Substitutions in a nanobody against bacterial triosephosphate isomerase

Our target was a bacterial triosephosphate isomerase, an enzyme of glycolysis, and the sequence used may represent only part of the protein.

The target sequence: MARRPLVMGNWKLNGSKAFTKELIEGLKAELANVNGCDVAIAPPVMYLAEAETALVGSKIVLGAQNVDVNVKGAFTGDISTEMLKDFGAKYIIIGHSERRTYHKESDEFIAKKFAALKKQV

The binder was a 114-residue nanobody that began as: QVQLQESGGGLVQAGGSLRLSCAASGSVLSDDMMGWYRQAPGKQREFVAISWGLFNVRAGSVKGRFTISRDNAKNTVYLQMNSLEPEDTAVYYCNVRSDYGEYWGQGTQVTVSA

Predicted complex (target, then binder):
């Protein structure tokens, strides 16, 4: 059984309010007749709320660029899996090469992120 | 660390066509964003089109008349402009958003005479 292809648009460290609006409006128009694959986009966390709103009524799925390992509590600045799901993210990018290189995320740390995702309810 | 060389602008009669090119030097990945903005005199710079991995996205005002394409082997993005109208008269700027930041070309003038 063949899976449907998924095309993921990772924004990386790019965005503004105007760019979010322009890109999503354009994507919705360009992809209106696309039926051969699923499409997701992953904006920076700051634009997740705006992107969720702009994607209403489209088939484009929302993703997030990162998640932290901790779920709740005294972890000021962290973003949990439940927060991302609350804002409509269906996909979360884990273990991206840029994070391994520039933020020194180890294989062990990345495995903890996967474990946190598997325990989400 | 990205330099942009635009070409293909000029004067054309209404209904005519032009093809803009923007060659990037330096490190640009296929999923980096390369595209075009334009600015008419006295107006704000406006989005025209962007090529981004497998996505080609156009502003609504140019959809159906303009086509964006990209040659990753040459690090070059193209804007094919058909059915040009006087309202398309503007300076067209190449834009690249890469790992090293955001870059703009110097712009190429497109003038559409009635």
């Amino acid at each position: 059984m063949a899976r449907r292809p998924l095309v993921m648009g990772n924004w990386k460290l790019n965005g503004s309010k105007a760019f979010t609006k322009e890109l999503i409006e354009g994507l919705k128009a360009e992809l209106a007749n696309v039926n051969g694959c699923d499409v997701a986009i992953a904006p920076p966390v700051m634009y997740l709320a705006e992107a969720e709103t702009a994607l209403v009524g489209s088939k484009i799925v929302l993703g997030a660029q990162n998640v932290d390992v901790n779920v709740k509590g005294a972890f000021t600045g962290d973003i949990s899996t439940e927060m991302l799901k609350d804002f409509g993210a269906k996909y979360i990018i884990i273990g991206h090469s840029e994070r391994r290189t520039y933020h020194k995320e180890s294989d062990e740390f990345i495995a903890k992120k996967f474990a946190a995702l598997k325990k989400q309810v | 660390q990205v330099q942009l060389q635009e070409s293909g602008g000029g004067l054309v009669q209404a209904g005519g066509s032009l093809r803009l090119s923007c060659a990037a030097s330096g490190s640009v990945l296929s999923d980096d964003m390369m595209g075009w903005y334009r600015q008419a005199p006295g107006k704000q710079r406006e989005f025209v089109a962007i090529s981004w991995g497998l996505f080609n996205v156009r502003a609504g005002s140019v959809k159906g008349r303009f086509t964006i394409s990209r040659d990753n082997a040459k690090n070059t993005v193209y804007l094919q402009m058909n059915s040009l109208e006087p309202e398309d008269t503007a300076v067209y700027y190449c834009n690249v958003r890469s790992d090293y930041g955001e870059y703009w070309g110097q712009g190429t003038q497109v003038t559409v005479s009635a």

Numbering runs sequentially along each chain and follows no antibody scheme. All structures and binding effects here were predicted by computation, and none should be taken as an experimental finding.

The site combined a hydrophobic surface, formed by the target's strands around Val7, Gly9 and Val39 and its helix bearing Phe19, Leu23 and Leu27, with charged neighbours such as Lys12 and Glu30. At the start, the binder laid Trp52, Leu54, Phe55 and Val57 of CDR2 on that surface, while its Asp31, Asp32 and Asp99 paired with the target's Lys12. Each design was made from the best one so far, the parent, and compared with it.

We begin with R58K, in CDR2, a variant predicted to bind less avidly than the parent. The binder's Arg58 had formed a salt bridge and a backbone hydrogen bond with the target's Glu30, and with lysine no reliable binding pose emerged. The charge was unchanged, so this pose may have depended on arginine's reach and broad hydrogen-bonding tip.

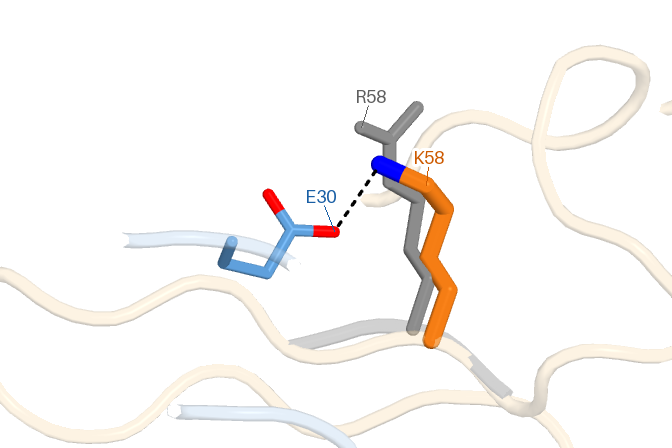
R58K beside Glu30, with the old side chain gray, the new one orange and the target's residues blue. Only one of the repeated predictions is pictured each time, with dashes for its possible hydrogen bonds; some don't hold up in repeat predictions, and the text doesn't count them.

The next design combined D31R in CDR1 with F55W in CDR2, and the predicted effect on affinity was strongly detrimental. Asp31 had paired with the target's Lys12, and Phe55 had rested on its Val7, Leu27 and Val39. The variant could not be placed with confidence. Charge repulsion or crowding by the larger ring could each have been responsible.

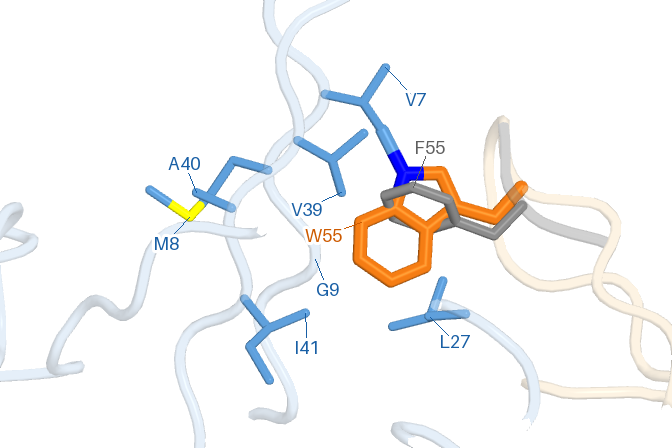
F55W among target residues including Val7, Leu27 and Val39.

Given I50V and W52Y, both in CDR2, predicted binding dropped sharply. Ile50 had lain against the target's Phe19, while Trp52 had covered its Gly9, Asn10, Trp11, Leu23 and Ile41 and hydrogen-bonded to the Asn10 backbone. No dependable pose remained. Both replacements were smaller and may have left the surface underfilled, though their effects could not be separated.

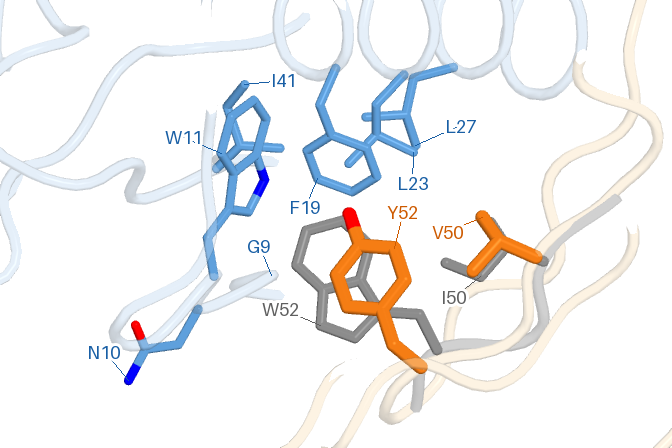
W52Y and I50V with the target's Gly9, Trp11, Phe19, Leu23 and Ile41.

R58H and R97Y, placed together in the parent, shifted modelled binding very unfavorably. Arg58 had bridged to the target's Glu30, and Arg97, in CDR3, had leaned on its Asn14 and Phe19. Two long, flexible cations became stiffer, largely neutral rings, and the pose became too uncertain to show which mattered more.

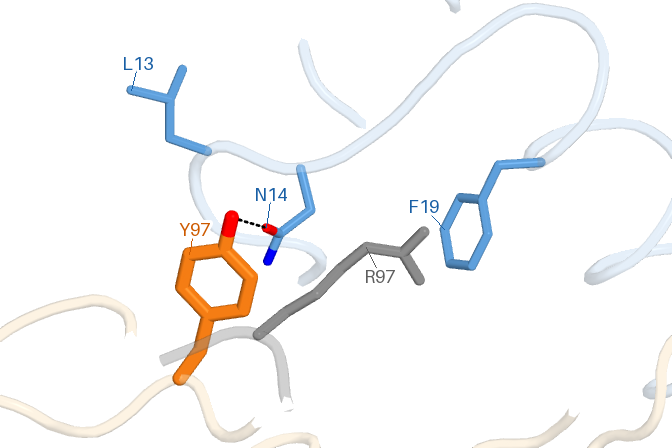
R97Y near the target's Leu13, Asn14 and Phe19.

The D32L variant was expected to bind far less avidly than the parent. Asp32, in CDR1, had formed a salt bridge with the target's Lys12, which leucine cannot do, and no convincing complex was found. Since this substitution came alone, it suggested that the starting pose needed an acidic, or at least polar, group there.

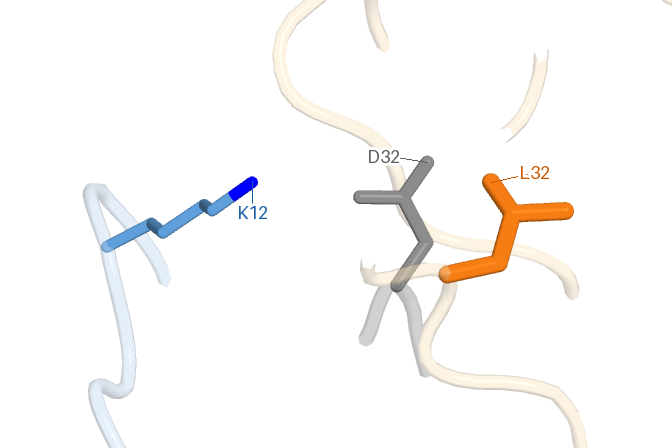
D32L beside the target's Lys12, with the variant laid onto the parent's pose.

For V57T, in CDR2, the computed effect on affinity was severely detrimental. Val57 had sat against the target's helix at Leu23, Gly26 and Leu27, and the variant had no well-defined pose. Threonine has nearly the shape of valine but trades a methyl for a hydroxyl, so the likely cost was burying a polar group on a nonpolar patch.

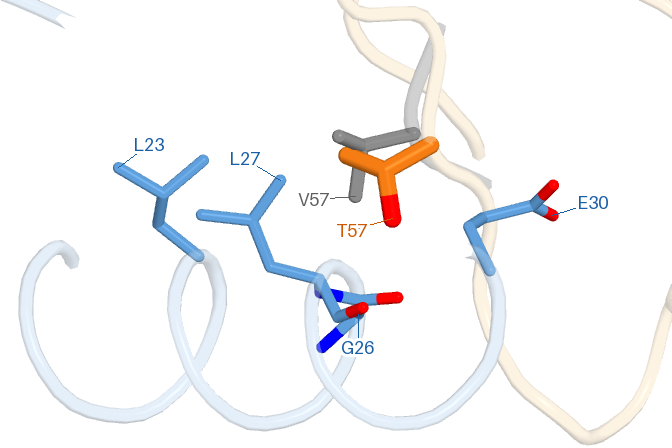
V57T against the target's Leu23, Gly26, Leu27 and Glu30.

With F55N, predicted binding fell. Phe55 had reached the target's Val7, Leu27 and Val39, whereas asparagine kept only Val39. The binder shifted, bringing its Met33 onto the target's Gly9 and its Phe47 onto Phe19, while losing the bridge from its Asp31 to Lys12. A small amide was probably a poor match for so hydrophobic a hollow.

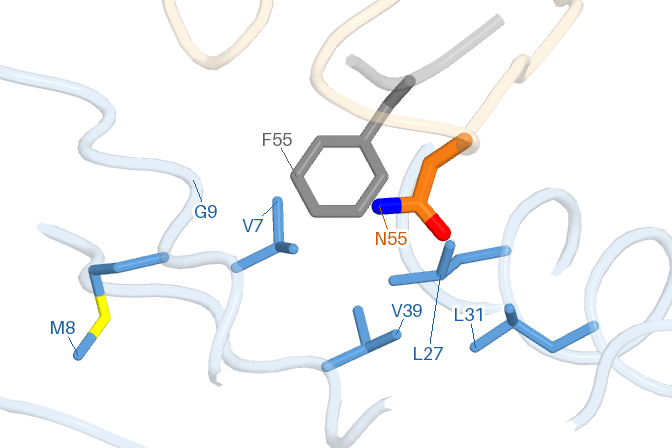
F55N with the target's Val7, Leu27, Leu31 and Val39.

Introducing D31Q with V57Y moved predicted binding a long way in the unfavorable direction. Glutamine removed the charge that had paired with the target's Lys12, and tyrosine put a large ring where valine had fitted against its Leu23, Gly26 and Leu27. The pose was unresolved, and either change might explain that.

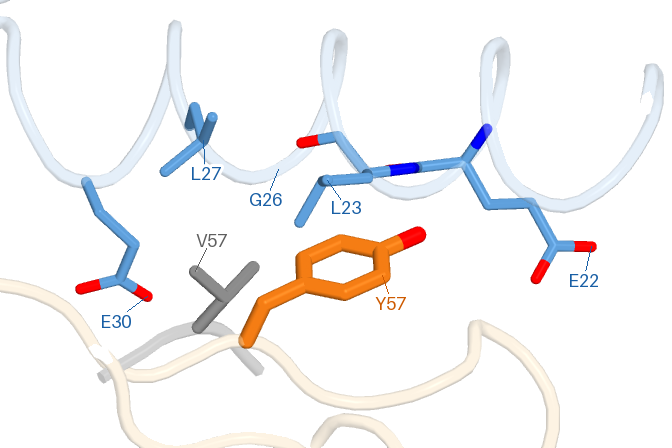
V57Y beside the target's Glu22, Leu23, Gly26, Leu27 and Glu30.

The R97T variant was predicted to bind much less avidly than the parent. Arg97 had stretched along the target's Asn14 and Phe19, and with threonine there was no trustworthy placement. A short, branched, neutral residue presumably lacked the reach, the charge, or both.

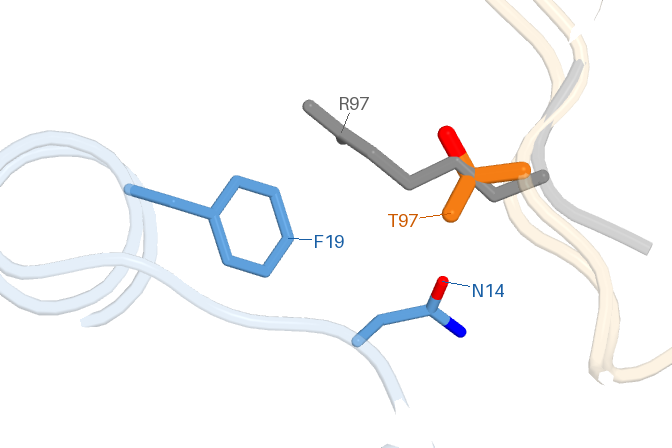
R97T near the target's Asn14 and Phe19, with the variant laid onto the parent's pose.

Then came F55L with Y100M, in CDR3, and the predicted effect on affinity was beneficial. Leu55 kept the target's Leu27 and Val39 and exchanged Val7 for Val34. Met100 only grazed the target's Ser97 and Glu98, where tyrosine had made no lasting contact. The binder shifted much as it had with F55N: its Met33 moved from Phe19 to Gly9 and Asn10, its Phe47 gained Phe19, and its Asp31 left Lys12. Leucine may have suited this arrangement by being compact yet hydrophobic, although neither substitution was tested alone. This design became the parent.

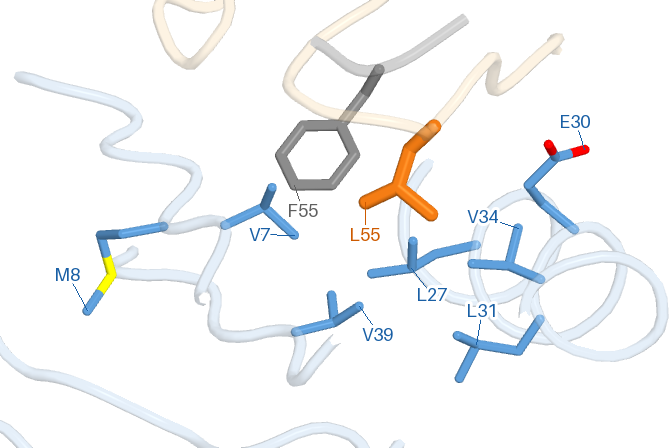
F55L among the target's Val7, Leu27, Val34 and Val39.

Given R97K, modelled binding rose. In the new parent, Arg97 had hydrogen-bonded to the backbone of the target's Trp11 and lain against Lys12 and Asn14. Lysine gave up that bond and nestled against Trp11 and Lys12, while the binder's Val57 gained contact with Glu30. A slimmer chain that kept the positive charge may simply have fitted better. R97K was carried forward.

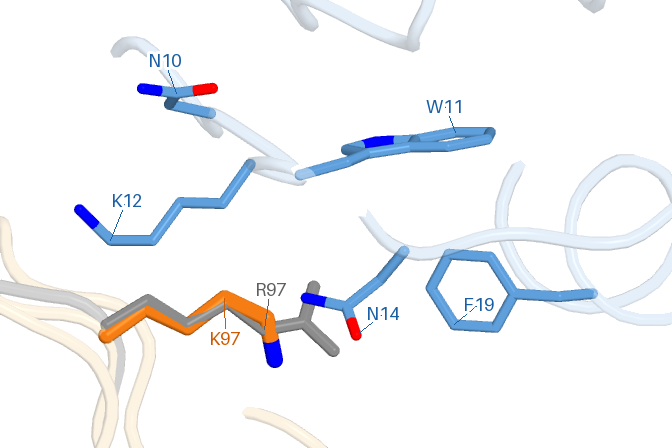
R97K with the target's Asn10, Trp11, Lys12, Asn14 and Phe19.

I50E and S98E, when placed in this parent, shifted computed binding heavily for the worse. The binder's Ile50 had contacted the target's Phe19, and its Ser98, in CDR3, had made a backbone hydrogen bond with Lys12. No credible pose survived. Burying a carboxylate against an aromatic ring seemed the likelier problem, but the pair left that unproven.

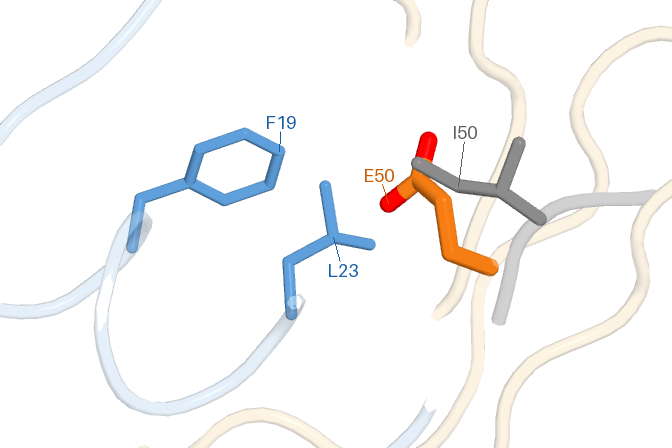
I50E beside the target's Phe19 and Leu23.

The variant with M33Q in CDR1 and G101S in CDR3 was predicted to bind far less avidly. Met33 had rested on the target's Gly9, and glutamine found no stable partner. Ser101, like glycine, only brushed the target's Lys12 and Glu98. The binder's Ile50 also lost Phe19 and its Leu55 lost Val39, and a regained bridge from its Arg58 to Glu30 evidently did not compensate. The contacts pointed more toward position 33.

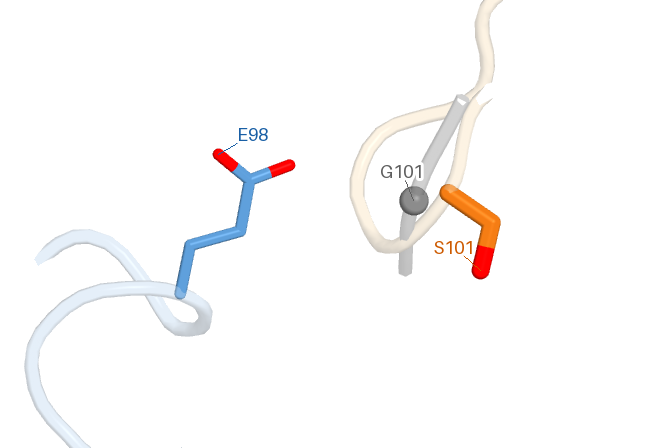
G101S near the target's Glu98.

For S98N with G101D, no real effect on affinity was expected. Asn98 preserved the backbone hydrogen bond with the target's Lys12, and Asp101 stayed at the fringe, just skimming the target's Lys12, Glu98 and Tyr102. The binder's Leu55 picked up Val7. A backbone bond and a marginal contact plausibly placed few demands on these side chains. The parent was retained.

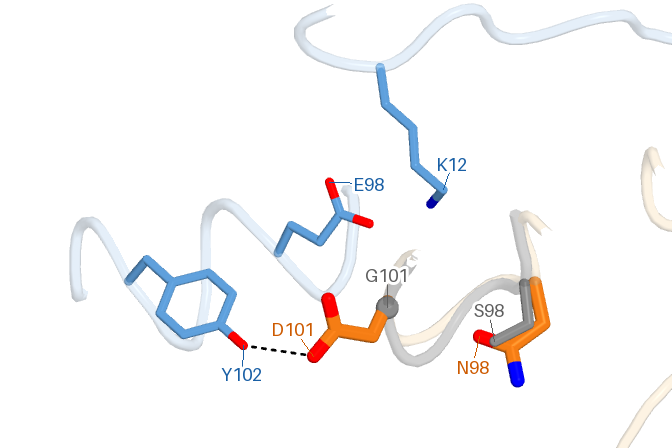
S98N and G101D with the target's Lys12, Glu98 and Tyr102.

With M33S alone, predicted binding dropped steeply. Met33 had reached the target's Gly9, and the serine variant could not be positioned reliably. Glycine leaves room for a partner's side chain, and a long nonpolar one apparently filled it best. That reading also fitted the earlier result with glutamine, which is similar in length but polar.

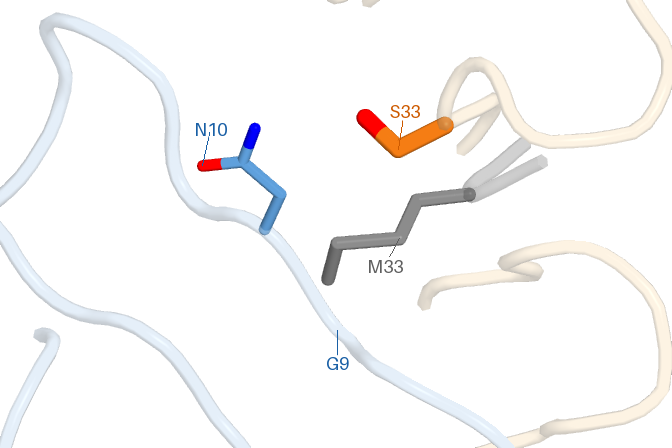
M33S near the target's Gly9 and Asn10.

N56G and V57I, introduced together in CDR2, gave a large unfavorable shift in predicted binding. Asn56 had made a backbone hydrogen bond with the target's Glu30, which glycine scarcely reached. Ile57 kept the target's Gly26 and Leu27 but traded Glu30 for Leu23. The binder slid, recovering some of its starting contacts while its Met33 lost Gly9 and its Phe47 lost Phe19 and Leu23. A looser backbone or the extra bulk could have displaced it.

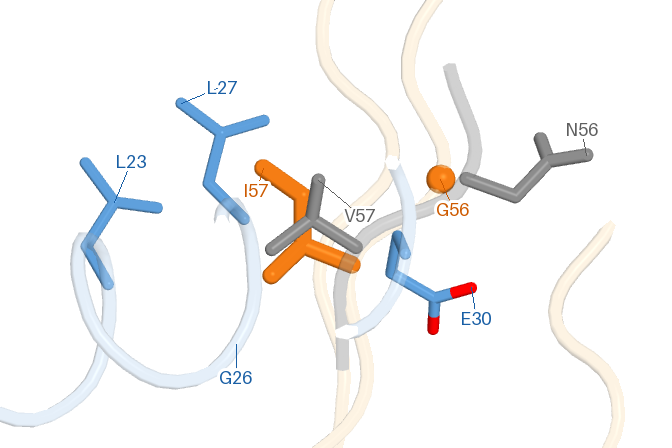
V57I and N56G along the target's Leu23, Gly26, Leu27 and Glu30.

The K97Q variant was expected to bind far less avidly than the parent. Lys97 had lain on the target's Trp11 and Lys12, whereas glutamine touched Asn14 instead. Again the binder moved, taking its Met33 off Gly9 and its Phe47 off Phe19 and Leu23. Together with threonine and tyrosine, this suggested that position 97 needed a long cation, although no salt bridge explained the preference.

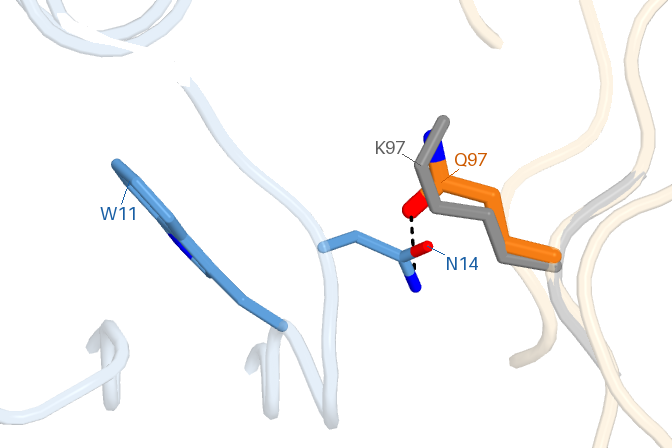
K97Q with the target's Trp11 and Asn14, with the parent laid onto the variant's pose.

For W52N, the modelled effect on affinity was strongly detrimental. In this parent, Trp52 had spanned the target's Val7, Gly9 and Leu27, and without it no clear pose was obtained. Asparagine offered little to replace the broad indole ring, which probably anchored CDR2 between strand and helix.

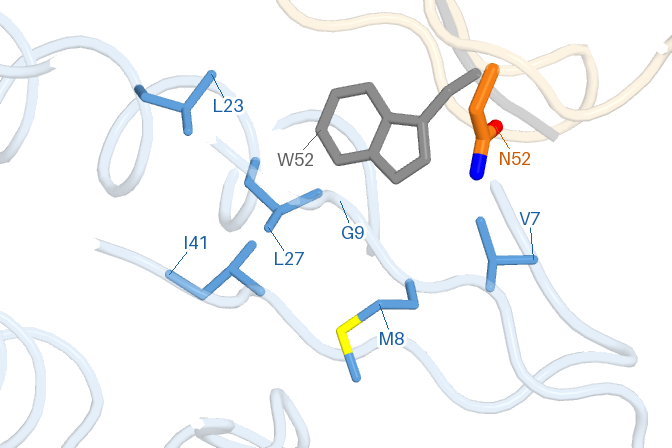
W52N with the target's Val7, Gly9, Leu23 and Leu27, with the variant laid onto the parent's pose.

Given L54M and R58K, predicted binding rose. Leu54 had only glanced off the target's Glu30, Val34 and Cys37, whereas methionine settled onto Val34, Gly36 and Cys37, and the binder's Leu55 gained Val7. Lys58, like the parent's arginine, merely brushed the target's Gly26. With the Glu30 bridge already gone, R58K presumably no longer carried its earlier cost. Methionine's longer, flexible chain was the plausible source of the gain, though it was not isolated. Both substitutions were kept.

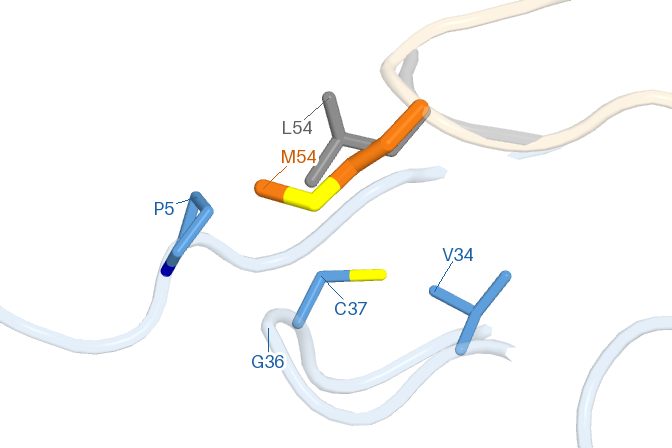
L54M with the target's Pro5, Val34, Gly36 and Cys37.

That design was the best overall. It carried L54M, F55L, R58K, R97K and Y100M, had a confidently modelled interface, and was predicted to bind far better than the starting nanobody.

Its sequence was: QVQLQESGGGLVQAGGSLRLSCAASGSVLSDDMMGWYRQAPGKQREFVAISWGMLNVKAGSVKGRFTISRDNAKNTVYLQMNSLEPEDTAVYYCNVKSDMGEYWGQGTQVTVSA

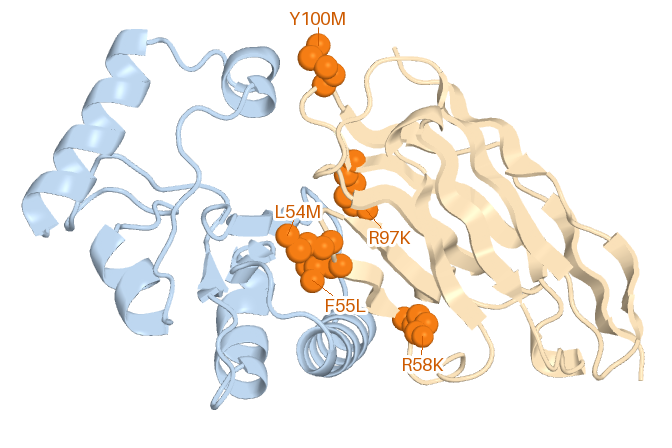
The whole final complex, with the target pale blue, the binder pale orange and the side chains that differ from the start as orange spheres.

So what did this target want? The predictions favored a hydrophobic CDR2 with closely matched sizes: a broad Trp52 over the target's Val7, Gly9 and Leu27, a compact Leu55 by Leu27 and Val39, a flexible Met54 reaching the loop from Val34 to Cys37, and a small Val57 against the helix. Around these, the binder's Met33 covered the target's Gly9, and its Phe47 and Ile50 met Phe19. Position 97 favored a long positive side chain, best of all lysine, beside the target's Trp11 and Lys12. Backbone hydrogen bonds from the binder's Asn56, Gly60, Ser98 and Asp99 lined the rim, along with a hydrogen bond from its Glu102 to the target's Asn14.

The predictions argued against polar replacements at binder positions 33, 52, 55 and 57, probably also at 50, and against a neutral residue at 97. They tolerated asparagine at 98 together with aspartate at 101. Salt bridges depended on the pose: Asp32 and Arg58 mattered at the start, yet neither bridge appeared in the best design, which relied mainly on nonpolar fit and backbone hydrogen bonds.